Interviewer: The target is a fungal heterokaryon incompatibility domain-containing protein, possibly just one domain of it: MWLLSTNPDGSFSLTDFIGDAIPSYAILSHTWAADNQELTFQDLKNGLGFGKEGYGKIQFCSEQAERDGLRYFWVDSCCIDKSNSAELQTAINSMFRWYQNAAKCYVYLSDVSTGKHS

The starting nanobody, numbered sequentially, is: QVQLQESGGGLVQPGGSLRLSCAASGLTYNLISMGWFRQAPGKEREFVAMINWRGDITDYADSVKGRFTISRDNGKNTVYLQMDSLKPEDTAVYYCAARLAERPPGNTLVFKFSWGQGTQVTVSS

Modelled complex:
């Protein structure tokens, strides 16, 4: 399970946790941006995505997790390597359990854009 | 440590063009992308454009799409921002930014910024 975290120096990390070593985490529940506006796993690895609407979701989740004393948080668009079919299949099969096991669930509502269908 | 040196700022009339350059030096082994942010007086620093290390993927703020072009010099750690059709709203200090990925101990990736000193771009009639 990949989790995001914000380090004390303001940098952020993406860490793959396995089994019962998974720390307490927050999970983001959100409505869609357009597919090309979601921040992806590959965007993070490429150091891109700053012009995407989905970048604000990461910042929001980081701020909320910090207020709740949680170091780690999960966002489906960028915490799943969709280019890895085995990882994608594992995430599909596990996603319900990951929502159940989260310490906090945050809702991100970007004004009227949460109602977009494009 | 990576060090960033900007050049090419200046004064230009509306509708004019400028080309910014940024050279990266020092330890560049973990450099994954480079680009530009800008800050107008009394405003927050905002994203302008980024290009990945391979030079094949670009990312632009909506406010500059179609007017600005980011490019990378092959074999050099230098990026360029071609700014065409400049508007008074483009007036800002332009900062070169490098995105760095630290090597993951225990399957961890850490993403940091390194910043240049900034170069002034002024668009005025």
């Amino acid at each position: 399970m990949w989790l995001l975290s914000t380090n004390p120096d303001g940098s952020f990390s993406l860490t793959d946790f396995i089994g019962d070593a998974i720390p307490s985490y927050a999970i983001l529940s959100h409505t869609w941006a357009a597919d090309n506006q979601e921040l992806t796993f590959q965007d993070l690895k490429n150091g891109l995505g700053f012009g995407k609407e989905g970048y604000g979701k990461i910042q929001f989740c980081s701020e909320q997790a910090e207020r709740d004393g949680l170091r780690y948080f999960w966002v489906d668009s960028c915490c799943i390597d969709k280019s890895n079919s085995a990882e994608l299949q594992t995430a599909i099969n596990s996603m319900f359990r990951w929502y159940q096991n989260a310490a906090k669930c945050y809702v991100y509502l970007s004004d009227v854009s949460t109602g977009k269908h494009s | 440590q990576v060090q960033l040196q900007e050049s090419g700022g200046g004064l230009v009339q509306p509708g004019g063009s400028l080309r910014l350059s940024c050279a990266a030096s020092g330890l560049t082994y973990n450099l994954i992308s480079m680009g530009w942010f800008r800050q107008a007086p009394g405003k927050e620093r905002e994203f302008v454009a980024m290009i990945n290390w391979r030079g094949d993927i670009t990312d632009y703020a909506d406010s500059v799409k179609g007017r600005f072009t980011i490019s990378r010099d092959n074999g050099k750690n230098t990026v360029y921002l071609q700014m065409d059709s400049l508007k008074p709203e483009d007036t800002a200090v332009y900062y070169c930014a490098a995105r760095l990925a630290e090597r993951p101990p225990g399957n961890t990736l850490v993403f940091k910024f390194s910043w240049g000193q900034g170069t002034q771009v002024t668009v005025s009639s």

Designer: All structures and binding effects here are predictions from modelled interfaces, not measurements.

Interviewer: What does Val110Thr do in the nanobody's CDR3?

Designer: Predicted binding is about the same. Valine only grazes target Asn7 and Ser11 through Ser13. Threonine, similar in shape, adds a hydroxyl that hydrogen-bonds to target Ser13, but this brings no clear benefit. The starting design remains the incumbent.

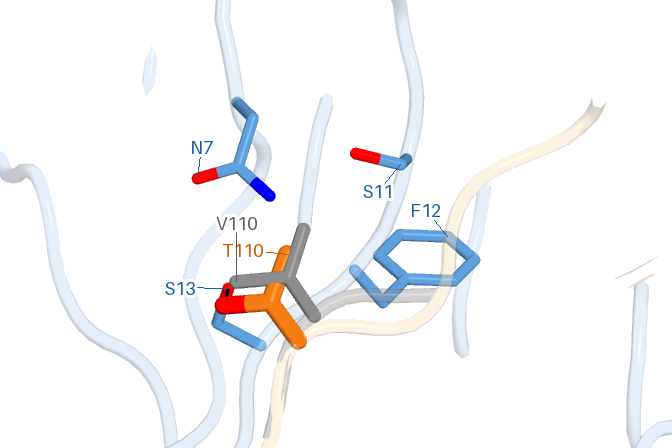
Val110Thr beside target Asn7 and Ser11 through Ser13, with the old side chain gray, the new orange and the target blue. Throughout, dashed lines are the polar contacts of just the one model drawn; the discussion ignores those that don't recur across predictions.

Interviewer: And Ser33Gly, in CDR1?

Designer: It is computed to be unfavorable. Serine rests against target Gly47 and hydrogen-bonds to its backbone. Glycine has no side chain to do either, which may be why the mutant finds no reliable placement. Serine stays.

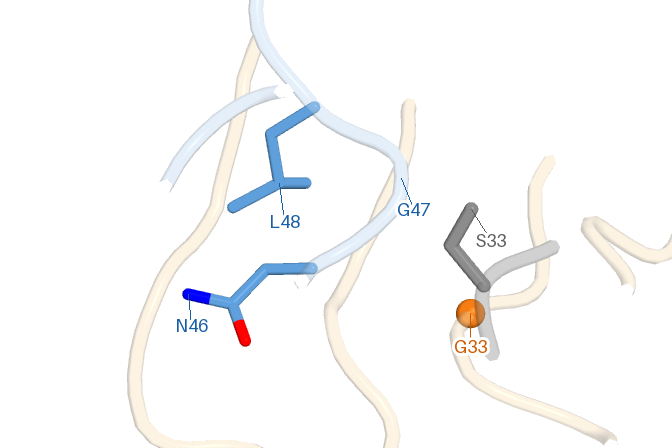
Ser33Gly near target Asn46, Gly47 and Leu48.

Interviewer: How does Ile57Leu fare in CDR2?

Designer: Predicted binding is stronger, and this mutant becomes the incumbent. Both side chains lie against target Leu48, so the contacts alone don't explain the gain. Leucine branches farther from the backbone and perhaps fits that hydrophobic neighbor more comfortably.

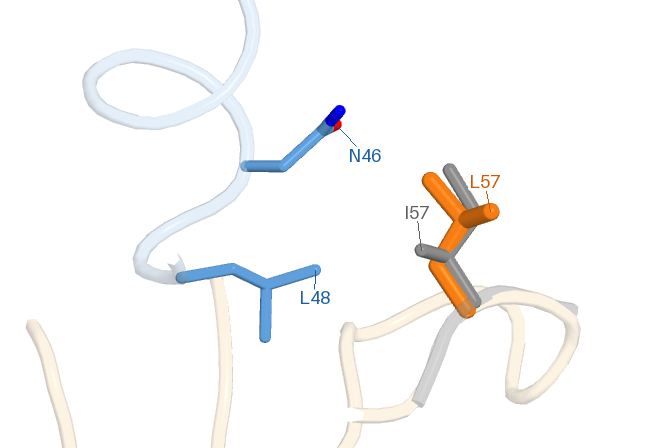
Ile57Leu near target Asn46 and Leu48.

Interviewer: What about Asn107Thr, in CDR3?

Designer: The calculation is essentially indifferent, so the swap isn't kept. The backbone hydrogen bond to target Asp16 disappears and the nanobody shifts. Its Ile32 and Ser33 leave target Gly47, while Ser33 and Arg99 find backbone hydrogen bonds to target Asn46 and Phe12, respectively. These changes may offset each other.

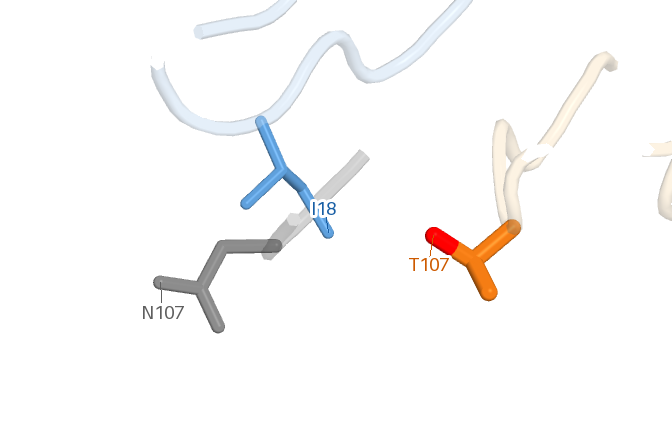
Asn107Thr near target Ile18, with the old binder laid onto the new pose.

Interviewer: What happens with Ile32Ser, in CDR1?

Designer: The mutant is far less likely to bind, by the model, and is dropped. Isoleucine sits against target Asn46 and Gly47, whereas serine yields no dependable complex. A small polar group probably cannot cover that stretch of loop.

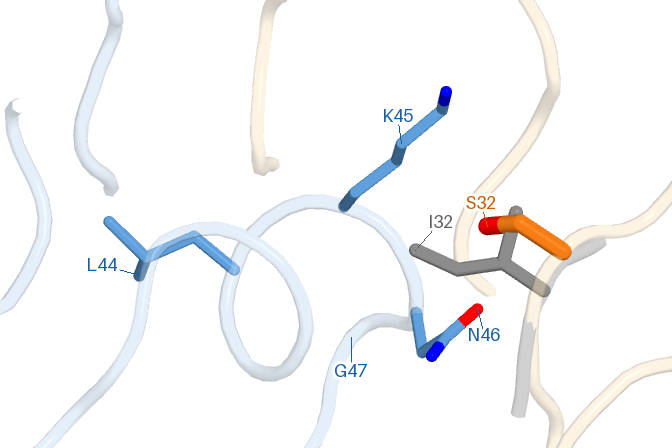
Ile32Ser beside target Leu44 through Gly47.

Interviewer: Suppose Arg54Leu in CDR2 comes with Gly106Lys and Phe111Tyr in CDR3?

Designer: That is strongly disfavored by the calculation. In the incumbent, Arg54 has no lasting contact and Gly106 merely brushes target Thr15, but Phe111 lies against target Leu44 and Lys45 and shares a backbone hydrogen bond with target Phe12. The mutant has no convincing pose, and no single swap can be blamed.

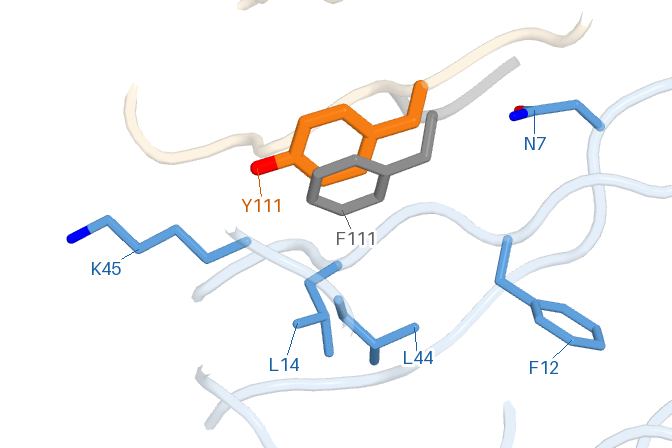
Phe111Tyr among target Asn7, Phe12, Leu14, Leu44 and Lys45.

Interviewer: What does Arg99Ile do in CDR3?

Designer: Predicted binding is weaker, so arginine stays. Both residues touch target Gly47 and Phe50, and binder Phe113 even gains contact with target Phe12. The contacts don't account for the loss, though arginine's long chain and flat, charged tip may suit an aromatic neighbor better.

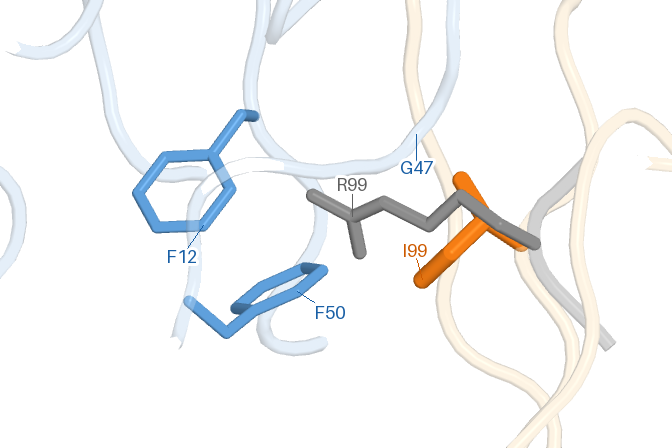
Arg99Ile near target Phe12, Gly47 and Phe50.

Interviewer: And Arg99Ala with Gly106Asn and Phe113Leu, all in CDR3?

Designer: The combination is computed to be unfavorable and is set aside. Alanine hardly reaches target Gly47 and loses target Phe50. Leu113 still meets that ring, and Asn106 only skims target Thr15, as glycine does. Thinner coverage of Phe50 is a plausible cause, but the swaps aren't separated.

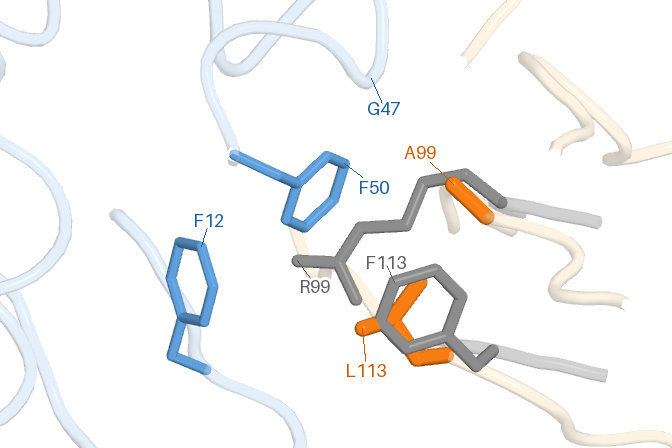
Arg99Ala and Phe113Leu near target Phe12, Gly47 and Phe50.

Interviewer: How about Ile32Thr?

Designer: By the model, it is less likely to bind, so isoleucine remains. Threonine keeps the branched shape but is shorter and more polar, and only grazes target Lys45 through Gly47. It holds a pose where serine doesn't, suggesting that nonpolar bulk matters here.

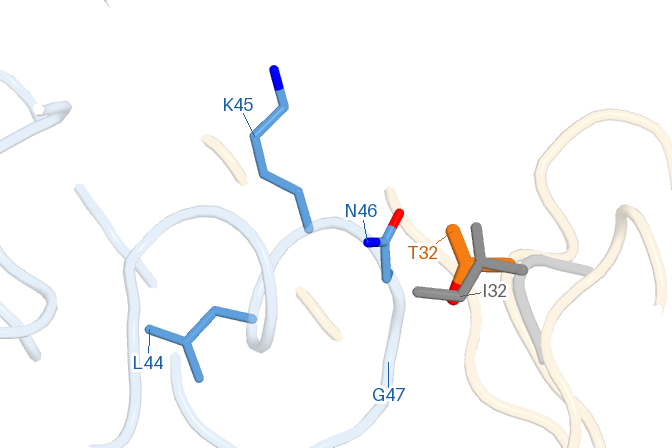
Ile32Thr beside target Leu44 through Gly47.

Interviewer: What comes of Asn52His in CDR2 with Thr108Asn and Phe111Asn in CDR3?

Designer: Predicted binding is much weaker, and the incumbent stands. Asn52 lightly touches target Asn46 and Leu48, Thr108 hydrogen-bonds to target Thr15, and Phe111 covers target Leu44 and Lys45. The mutant cannot be placed reliably. Trading that ring for a small amide could be costly, though the other swaps may contribute.

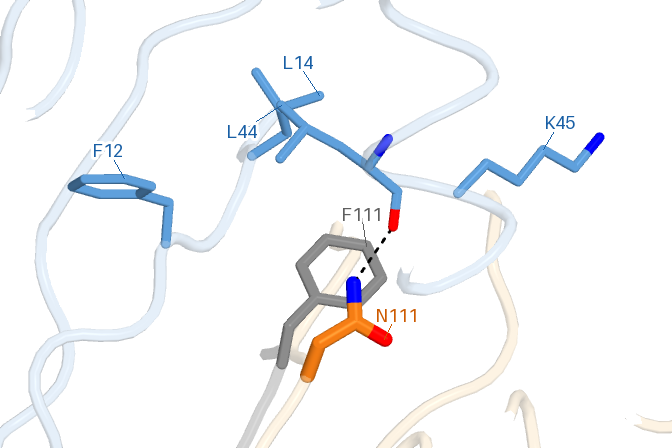
Phe111Asn among target Phe12, Leu14, Leu44 and Lys45.

Interviewer: And Ile32Arg?

Designer: The calculation heavily disfavors it, so it is discarded. Isoleucine's fit against target Asn46 and Gly47 gives way to no settled pose. Arginine offers size, but is flexible and charged. Taken with serine and threonine, this suggests the spot prefers a compact hydrophobic side chain.

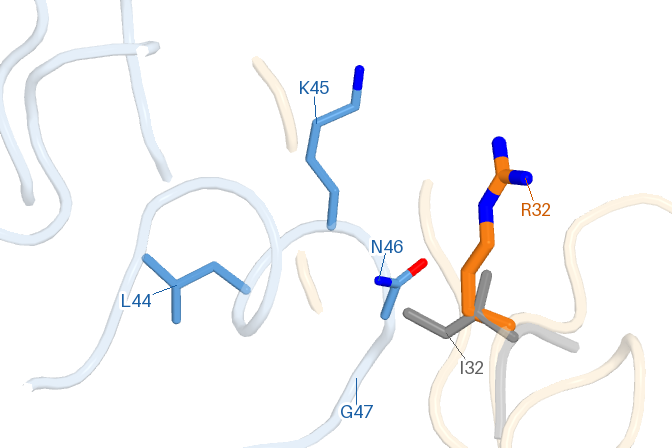
Ile32Arg beside target Leu44 through Gly47.

Interviewer: What about Met50Arg, Arg54Met and Asp59Asn, in CDR2?

Designer: Together they are computed to be very unfavorable, and none is kept. Met50 leans on target Phe50, Asp59 hydrogen-bonds to the backbone of target Gly49 through Gly51, and Arg54 has no regular partner. No credible complex emerges. A carboxylate suits backbone NH groups, so neutralizing it and adding a positive charge nearby may hurt, but neither effect is isolated.

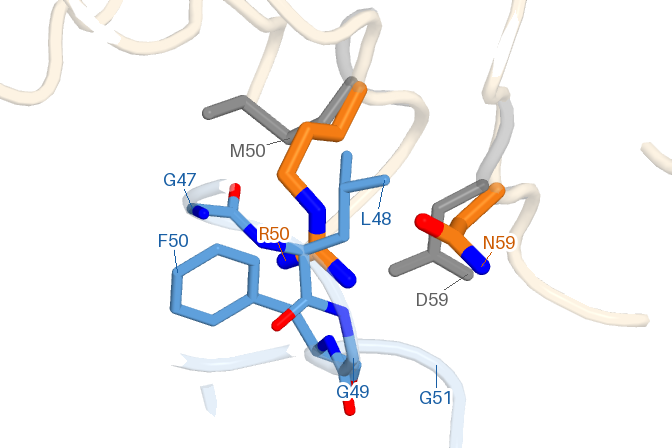
Asp59Asn and Met50Arg beside target Gly47 through Gly51, with the mutant laid onto the earlier design's pose.

Interviewer: How does Asn107Val do?

Designer: Predicted binding is far weaker, so asparagine stays. It pairs backbone to backbone with target Asp16, while valine leaves the placement uncertain. Branching near the backbone might disturb that pairing, since threonine also loses it, but the contacts don't explain why valine fares so much worse.

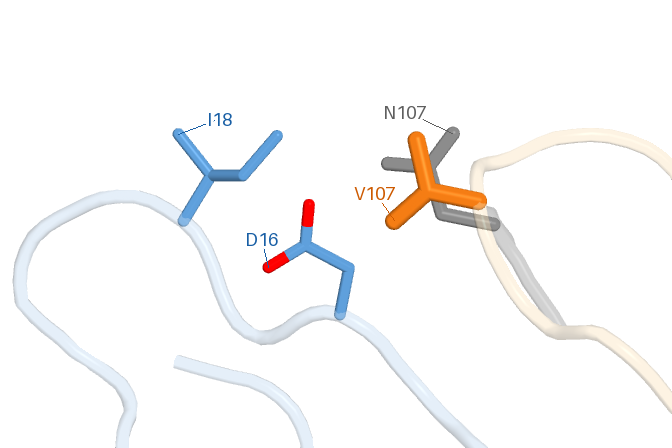
Asn107Val near target Asp16 and Ile18.

Interviewer: And Ile32Ala, Asp59Gly and Phe111Trp together?

Designer: This mutant is much less likely to bind, by the model, and is passed over. It has no trustworthy pose. The swaps trim the side chain against target Gly47, remove the carboxylate beside target Gly49 through Gly51, and enlarge the ring at target Leu44. Any of these could be responsible.

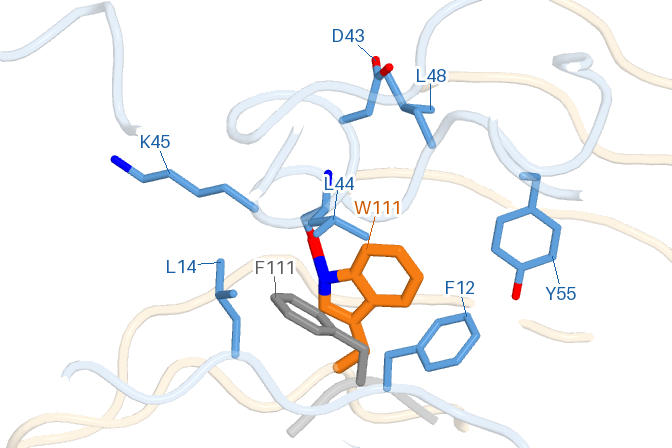
Phe111Trp among target Phe12, Leu14, Asp43 through Lys45, Leu48 and Tyr55.

Interviewer: What happens with Asn52Ser, Arg99Tyr and, in CDR3, Pro105Ser?

Designer: The set is favored by the calculation and becomes the incumbent. Tyr99 keeps arginine's contacts with target Gly47 and Phe50, and also reaches target Leu44, hydrogen-bonding to its backbone. Ser52 brushes target Leu48, and position 105 makes no steady contact either way. With the swaps arriving together, none can claim the credit.

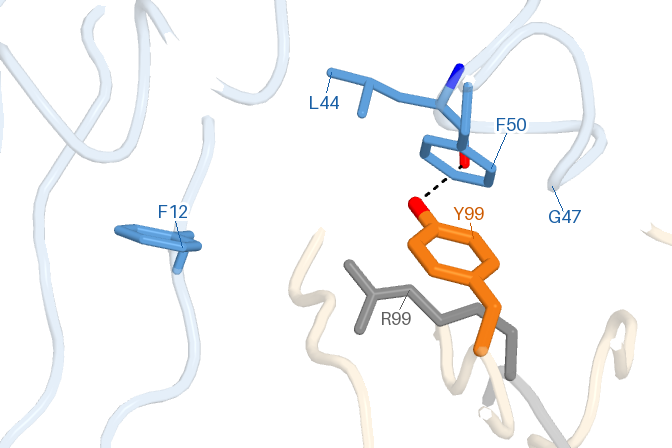
Arg99Tyr near target Phe12, Leu44, Gly47 and Phe50.

Interviewer: What about Gly106Pro, Asn107Leu and Phe111Tyr?

Designer: Predicted binding hardly changes, so the incumbent holds. Pro106 loses a faint touch on target Trp2, Leu107 retains the backbone bond to target Asp16, and Tyr111 keeps the one to target Phe12 while resting on target Leu44 and Lys45. Tyrosine is therefore tolerated at 111, at least in this company.

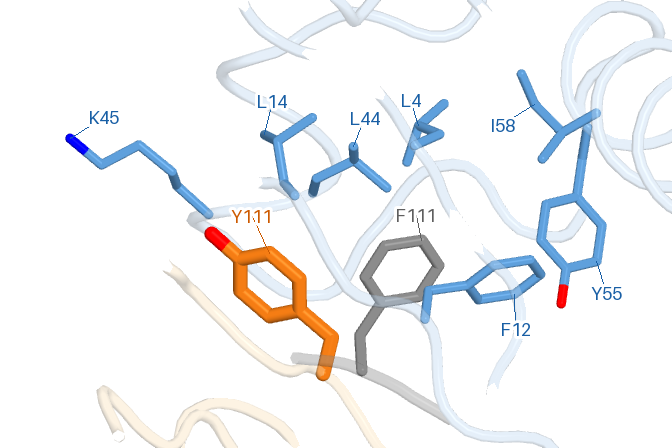
Phe111Tyr among target Leu4, Phe12, Leu14, Leu44, Lys45, Tyr55 and Ile58.

Interviewer: And Arg103Trp, in CDR3?

Designer: It is computed to be roughly neutral and isn't carried forward. Arginine sits near the like charge of target Lys45, whereas tryptophan lies against that lysine and target Trp2. Binder Tyr29 gains hydrogen bonds to target Asp9 and Ser11, but binder Asp59 loses its bond to target Gly49, perhaps canceling the benefit.

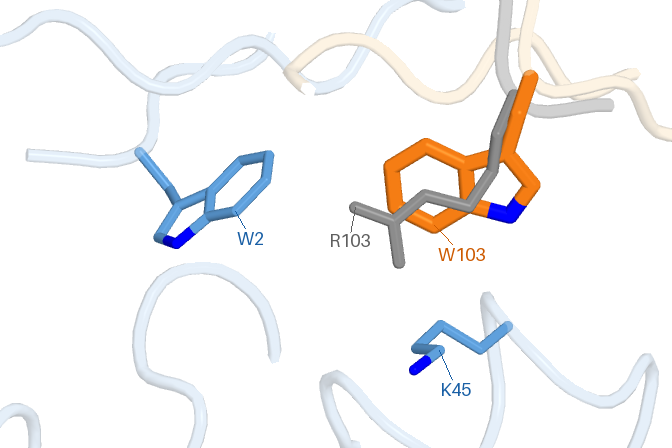
Arg103Trp near target Trp2 and Lys45.

Interviewer: What does Tyr99Arg do?

Designer: Predicted binding is stronger, making this the incumbent. Arginine gives up tyrosine's contacts with target Leu44 and Gly47 but keeps target Phe50, while binder Ser52 settles against target Asn46. The contacts don't readily explain the gain. It does imply that the earlier improvement comes from Asn52Ser, Pro105Ser or both, rather than from tyrosine.

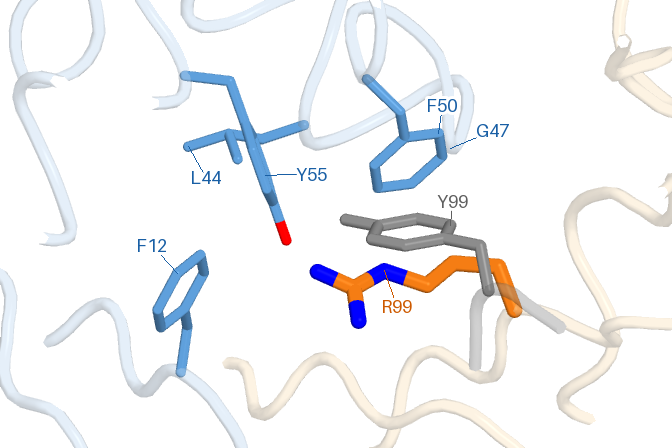
Tyr99Arg near target Phe12, Leu44, Gly47, Phe50 and Tyr55.

Interviewer: Where does that leave the design?

Designer: The best overall carries Asn52Ser, Ile57Leu and Pro105Ser, and its predicted binding is far stronger than the start's: QVQLQESGGGLVQPGGSLRLSCAASGLTYNLISMGWFRQAPGKEREFVAMISWRGDLTDYADSVKGRFTISRDNGKNTVYLQMDSLKPEDTAVYYCAARLAERPSGNTLVFKFSWGQGTQVTVSS

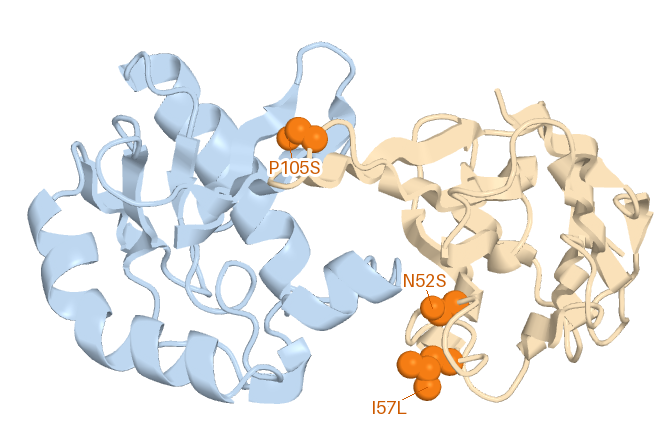
The final complex, with the target pale blue, the binder pale orange and side chains that differ from the start as orange spheres.

Interviewer: What does this target want from a binder?

Designer: The predictions favor gripping both a strand and a loop. Binder residues 107, 109 and 111 pair through their backbones with target Asp16, Leu14 and Phe12, and Thr108 hydrogen-bonds to target Thr15. An aromatic ring at 111 covers target Leu44.

At the loop, they favor hydrophobic Ile32 and small, polar Ser33 against target Gly47, and Leu57 against target Leu48. Binder Ser52 and Arg54 hydrogen-bond to target Asn46, and Asp59 to the backbone of target Gly49. Target Phe50 is surrounded by binder Phe37, Phe47, Met50, Phe113 and Arg99, with arginine preferred there to isoleucine or tyrosine.

The predictions argue against polar or charged residues at 32, glycine at 33 and valine at 107. They also caution against chasing extra contacts, since an added hydrogen bond or ring does not reliably strengthen modelled binding.